Side-chain preferences of a nanobody against a methyltransferase domain

The surface covered by this nanobody consists of β-strands, flanked by a helix and loops, on a methyltransferase domain-containing protein from Lactobacillales. Every structure and binding effect described here is computed rather than measured.

Target sequence: YSILISKIIEIIKKYEIKTKNNVIDVGTGEGYILNEISKTFLGENEFLGIDIAKEGVKKAAKSYKNINWLVADLADIPVMNGNVDFLINVLSPSNYDEFKRVLDKEGKLIKIIPNSDYFYQFPLFI

Starting nanobody: QVQLVESGGGLVQPGRSLRLSCAASGYEYVVIIMAWYRQAPGKQRELVASITADGDTNYADSVKGRFTISRDNGKNTVYLQMNSLKPEDTAVYYCNVPILGYWGQGTQVTVSS

Predicted starting complex, target first:
């Protein structure tokens, strides 16, 4: 995970224009990756982890109290249109219509797709 | 559908107290940062107070020592206890969940002799 986390952080730093960004992780599981990313951006950035799996989200919320956590279905993400600056989706199902809806016009999708060998190949959706 | 419902606003004399509440609904499970903002006529909306899921608080300098934000564990409800109210606290007070982008309709607080 450390190489993957470092790449996500690098992409966020490259495209970060605002001092205060809304960063969501769709398919956050137990929240480890999002929590590690959040440590680099201590300050005014806001972080939200979303997963349909209630028990994983509960564990994340007990473990990482400085981050927002939410149980939700990808079919109806309970986030207003255009409110997201960075959407992270790591090795989990996607709903690109919902992703486009919640992303700001200048927002970035960081989608991690498995390669046959490694996680080092990241499509960046702009 | 996410909904935020504010209550507790009103007309009070200077030096008195009000308690605002905000109930969030439309989620199955949520642990989120919630905030109170206010907007006086002709002014920009400003942050008043925020509270994290674990109870860490942040306040605007203009309300420190007079206002207290709190939350009900096990419910998605936050409160703003407003003591020693001043005429400059007159505003519409909004509940907000910043990361989600939802706002309540607001509740009017008027502090007047």
């Amino acid at each position: 995970y450390s190489i993957l986390i470092s790449k996500i952080i690098e992409i966020i730093k490259k495209y970060e224009i605002k001092t205060k960004n809304n960063v969501i992780d769709v398919g956050t599981g137990e929240g480890y990756i999002l929590n590690e990313i959040s440590k680099t951006f201590l300050g005014e950035n806001e972080f939200l982890g979303i997963d349909i799996a209630k028990e994983g989200v509960k564990k994340a919320a007990k473990s990482y109290k400085n981050i927002n956590w939410l149980v939700a279905d990808l079919a109806d993400i309970p986030v207003m249109n255009g409110n997201v600056d960075f959407l992270i989706n790591v090795l989990s199902p996607s709903n690109y219509d919902e992703f486009k809806r919640v992303l700001d016009k200048e927002g970035k999708l960081i989608k991690i797709i498995p390669n046959s060998d490694y996680f080092y190949q990241f499509p960046l959706f702009i | 559908q996410v909904q935020l419902v504010e209550s507790g606003g009103g007309l009070v004399q200077p030096g008195r107290s009000l308690r605002l509440s905000c109930a969030a609904s439309g989620y199955e499970y949520v642990v989120i940062i919630m905030a109170w903002y206010r907007q006086a006529p002709g002014k920009q909306r400003e942050l008043v107070a925020s509270i994290t899921a674990d109870g860490d608080t942040n306040y605007a300098d203009s309300v420190k020592g007079r206002f207290t934000i709190s939350r009900d564990n096990g419910k998605n409800t936050v409160y703003l206890q407003m003591n020693s109210l001043k005429p400059e606290d007159t505003a519409v007070y909004y509940c907000n969940v910043p990361i989600l982008g939802y706002w309540g309709q607001g509740t009017q607080v008027t502090v007047s002799s």

Numbering is sequential along each chain and follows no antibody scheme. The binder's CDR1 forms backbone hydrogen bonds with the target strand from N68 to V71 and reaches helix residues V57, K58 and A61. CDR2 touches target K65, while CDR3 covers the strands around L48 and the loop from P78 to N83. Each step makes one or more swaps in the template, the best design so far.

The first step, V31I/I32W, seems in the model to hurt binding. Binder I31 keeps the backbone bond to target W69 but loses valine's contact with A61, and W32 only grazes target N68, against which isoleucine rests. The larger side chains may fit poorly, though neither can be blamed alone.

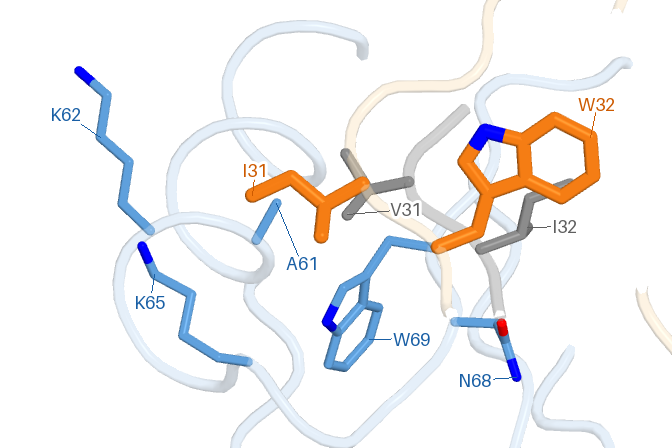
V31I/I32W near target A61, N68 and W69, with old side chains in gray, new ones in orange and target residues in blue. Each close-up shows one of several predicted models, with close polar atoms joined by dashes; a bond that most other predictions lack is treated as absent in the text.

Applied to the starting binder, D54G is predicted to be neutral. In CDR2, aspartate's packing against target K65 gives way to a backbone hydrogen bond with the same residue, and binder E28 gains a salt bridge to target K54. The aspartate appears replaceable, but the template is unchanged.

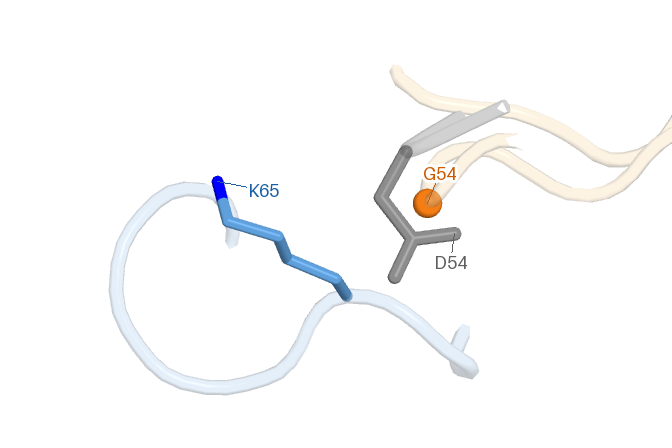
D54G beside target K65.

Predicted affinity for Y27N/I32L is essentially unaltered. Binder residue 27 moves from target L70 to P78, while L32 only brushes N68 and W69. Binder Y29 loses its helix contacts and its backbone bond to target V71, perhaps offset by gains such as the E28 salt bridge. Neither swap is kept.

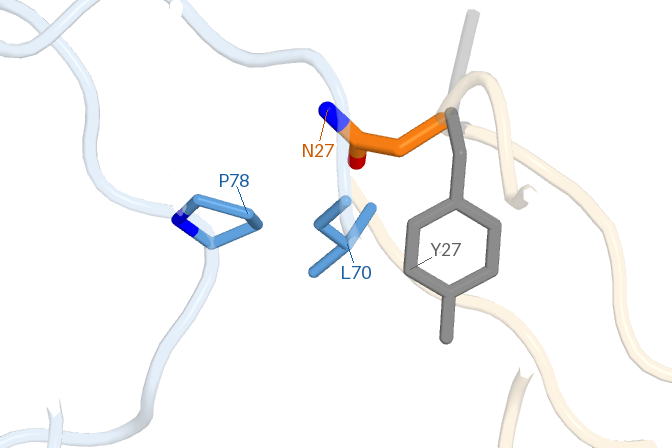
Y27N with target L70 and P78.

The Y102R variant gives a predicted loss of affinity. In CDR3, tyrosine lies across target P78, V79 and M80, whereas arginine retains only M80. A flat aromatic ring probably suits this nonpolar stretch of loop better than a flexible, charged chain.

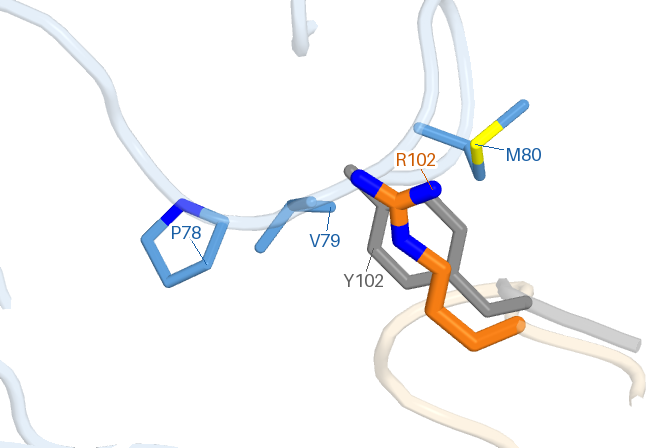
Y102R beside target P78, V79 and M80.

With I99Y, computed affinity declines steeply from the template. The binder's isoleucine nestles among target N22, I24, E46, L48 and N68, with a backbone hydrogen bond to N83. The tyrosine variant cannot be placed reliably on the target, suggesting that this site lacks room for a long, rigid side chain.

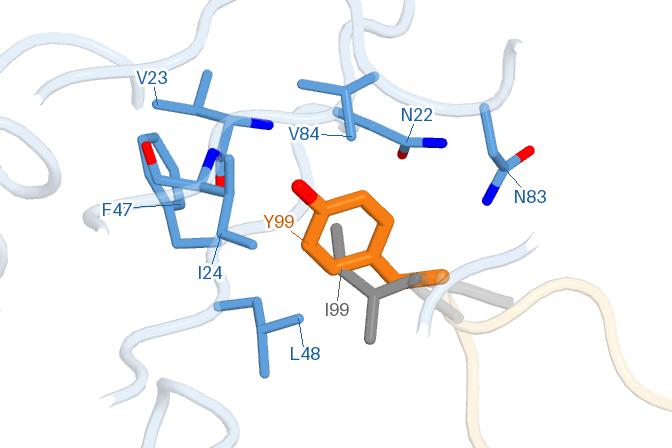
I99Y among target N22, I24, L48 and N83.

For I32L alone, the takeaway is that predicted binding holds steady. Leucine rests against target N68 just as isoleucine does, so rearranging the branches of this nonpolar side chain apparently matters little. The starting design remains the template.

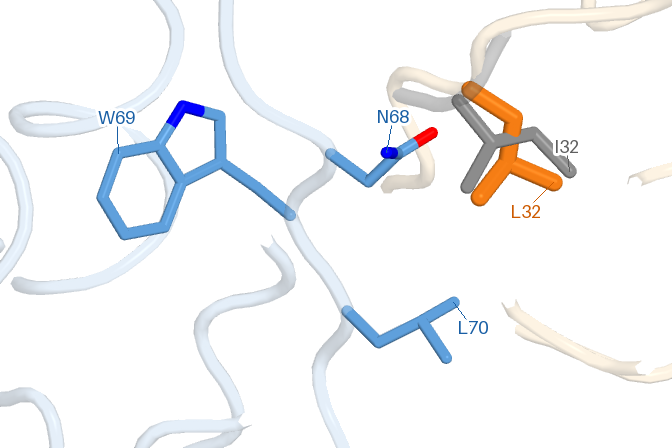
I32L beside target N68, W69 and L70.

I32N seems, by the prediction, to help binding. Where isoleucine simply leans on target N68, asparagine hydrogen-bonds to E46 and the backbone of N66, and adds a backbone bond to N68. The strand pairing also rearranges, with binder E28 and V30 now bonded to target V71 and W69. An amide plausibly suits these polar neighbours better than either isoleucine or leucine. This variant becomes the template.

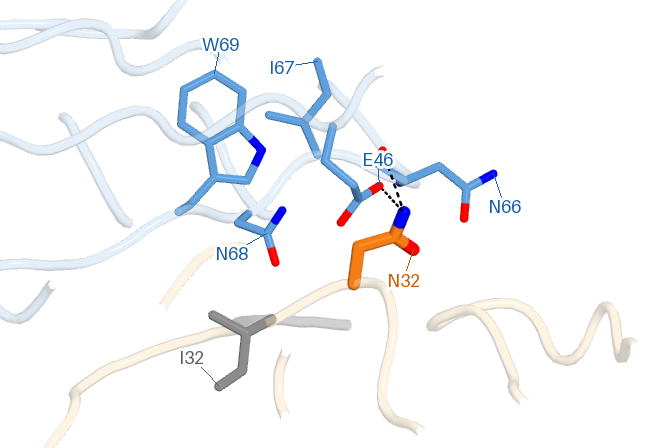
I32N with target E46, N66 and N68.

Applied to the new template, V31L is predicted to be strongly detrimental. Binder V31 now only skims target N68 and L70, and leucine makes fuller contact with N68. Its neighbour N32, however, trades its bonds to target E46 and N66 for bonds to the backbones of A61 and Y64. That disturbance may contribute, although the contacts do not readily explain so large a loss.

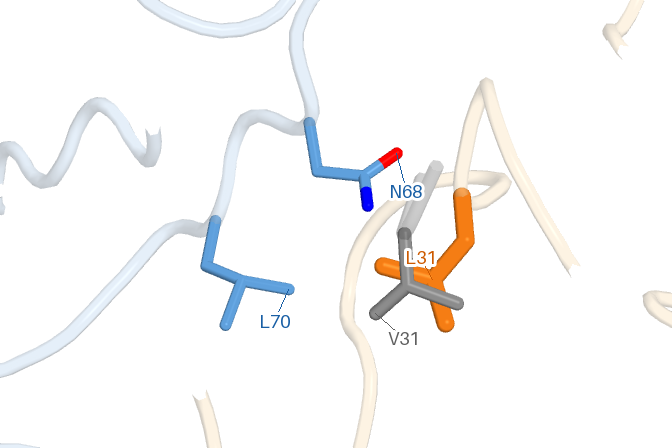
V31L beside target N68 and L70.

Modelled affinity for V31Y is about the same as the template's. The pose shifts, and tyrosine reaches target V57, K58, A61 and W69, with a backbone bond to W69. Binder Y27 moves from target L70 to A72 and D76, while binder E28 loses its hold on V71. Gains and losses appear to cancel, and the template stands.

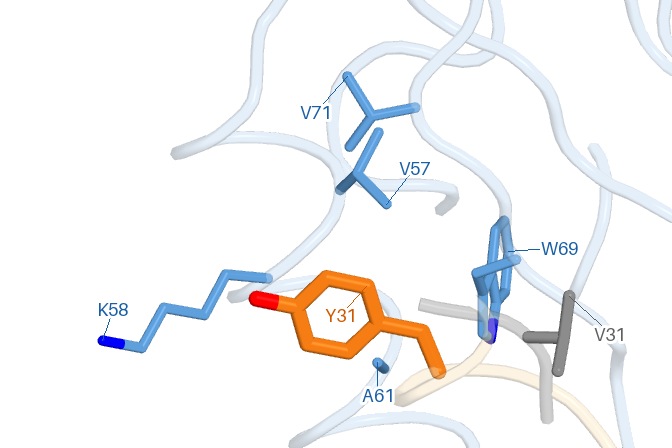
V31Y with target V57, K58, A61 and W69, the old binder laid onto the new pose.

The V31Y/I33T variant gives a predicted gain in affinity. The pose again shifts, with Y31 against the target helix and W69. Binder residue 33 exchanges isoleucine's contact with target E46 for a backbone hydrogen bond to N68, and binder Y27 settles on A72 and P78. Since V31Y alone is neutral, threonine appears to tip the balance in this background, perhaps because a smaller, polar side chain sits more easily here. Both swaps join I32N in the template.

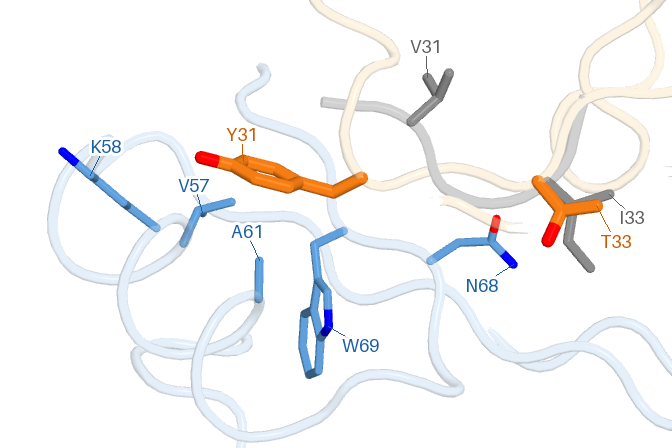
V31Y/I33T with target V57, K58, A61, N68 and W69, the old binder laid onto the new pose.

Y31F/D54W brings a large predicted decline from this template. Phenylalanine keeps target A61 and W69 but lacks tyrosine's contacts with V57 and K58, while tryptophan touches K65 as aspartate does. Either the missing hydroxyl or the new bulk in CDR2 could be responsible.

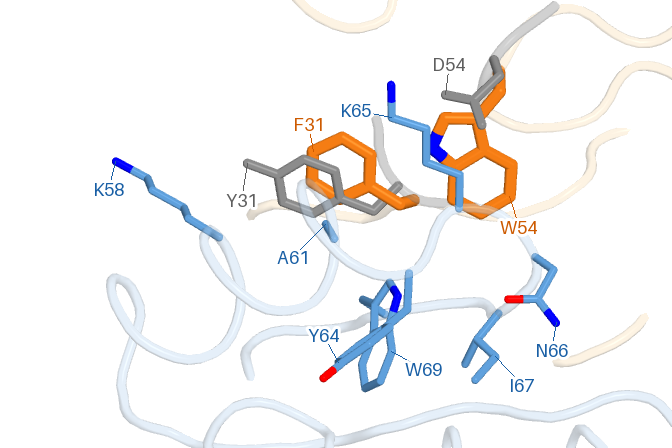
Y31F/D54W near target K58, A61, K65 and W69.

The upshot of L100G/Y102F is that predicted binding deteriorates sharply. In the template, binder L100 rests on target L70 and pairs with the backbone of M80, while Y102 covers the loop and hydrogen-bonds to the backbone of V79. The variant yields no dependable pose. Glycine removes a nonpolar side chain and may loosen CDR3, and phenylalanine removes a hydroxyl, but their effects cannot be separated.

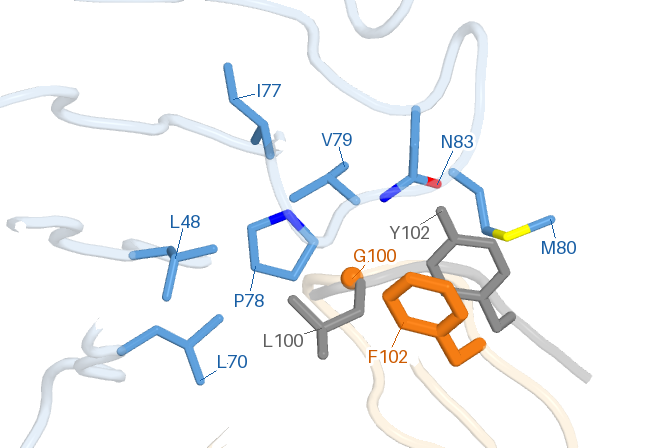
L100G/Y102F with target L70, P78, V79 and M80.

G101P seems in the model to hurt binding severely. The binder's glycine hardly meets target M80 and N83, yet with proline no credible complex emerges. Proline restricts the backbone, so it may prevent the shape that presents the neighbouring I99, L100 and Y102 to the target.

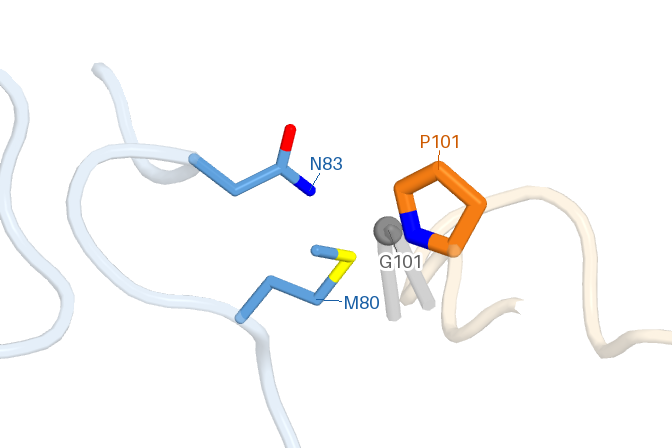
G101P near target M80 and N83.

Applied to the same template, Y31E/I99G is predicted to be highly detrimental. Of tyrosine's target partners, glutamate retains only A61. Glycine preserves the backbone bond to target N83 but gives up the packing against N22, E46, L48 and N68. Both CDR1 and CDR3 thus lose contact, and either loss may matter.

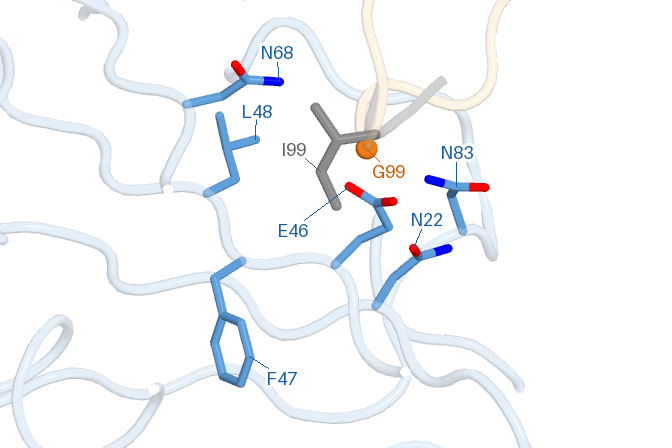
I99G among target N22, E46, L48, N68 and N83.

Expected affinity for Y31V/Y102D is badly compromised. Valine loses the target helix and the backbone bond to W69, and merely grazes N68. Aspartate keeps only target M80, placing a charge beside a nonpolar patch. The result is consistent with a role for both tyrosines, without showing which matters more.

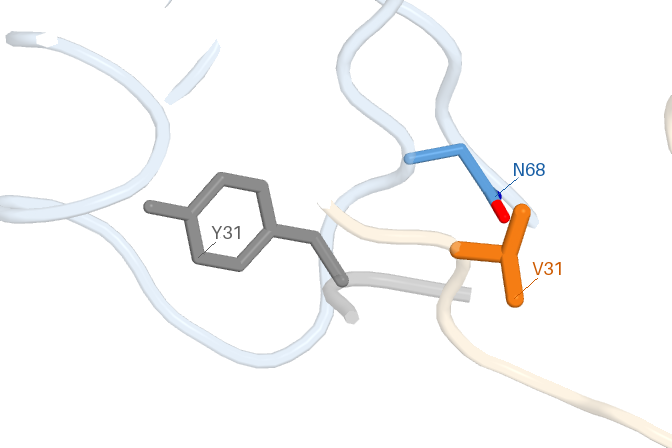
Y31V near target N68, the old binder laid onto the new pose.

The Y31F/N32I variant gives a predicted loss of affinity. Phenylalanine again misses target V57 and K58. Binder N32, which in this template hydrogen-bonds to the backbone of target W69, becomes an isoleucine lying against N68. Each swap removes a polar group, and either could account for the decline. Neither is kept.

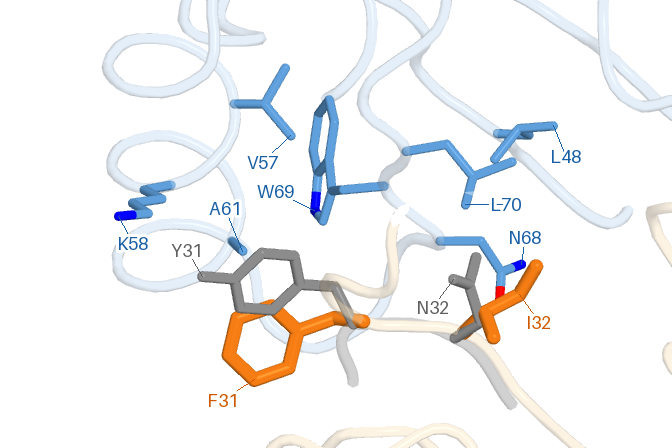
Y31F/N32I with target V57, K58, A61, N68 and W69.

The best design overall carries V31Y/I32N/I33T. Its interface is modelled with confidence, and it is predicted to bind far better than the starting nanobody.

Final sequence: QVQLVESGGGLVQPGRSLRLSCAASGYEYVYNTMAWYRQAPGKQRELVASITADGDTNYADSVKGRFTISRDNGKNTVYLQMNSLKPEDTAVYYCNVPILGYWGQGTQVTVSS

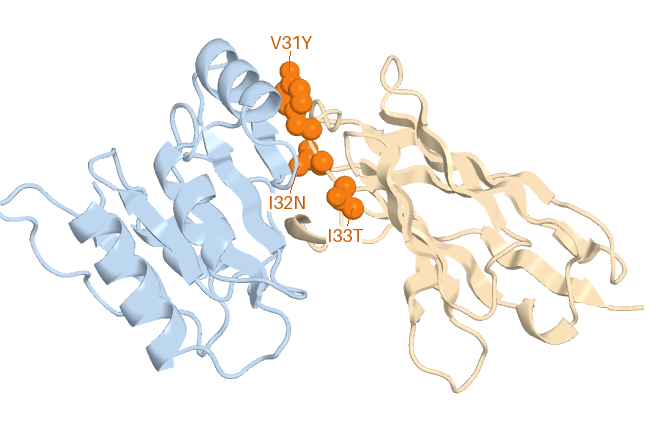
The final complex, with the target pale blue, the binder pale orange and the side chains that differ from the start as orange spheres.

The predictions favor a binder that pairs its CDR1 backbone with the target strand at N68 and W69 while holding the surfaces on either side. In CDR1, they prefer tyrosine at 31 to reach the helix, accompanied by threonine at 33, and a hydrogen-bonding asparagine at 32. In CDR3, they favor a compact, branched hydrophobic residue at 99 over target L48, leucine at 100 against L70, glycine at 101, and tyrosine at 102 across P78, V79 and M80. Binder positions 27 and 54 appear more tolerant, at least of smaller residues.

The clearest things to avoid are tyrosine's bulk at 99, proline at 101, arginine at 102 and leucine at 31. Paired swaps also argue, less directly, against glycine at 99 or 100, an acidic residue at 31 or 102, tryptophan at 32 or 54, and removal of the hydroxyl from Y31 or Y102.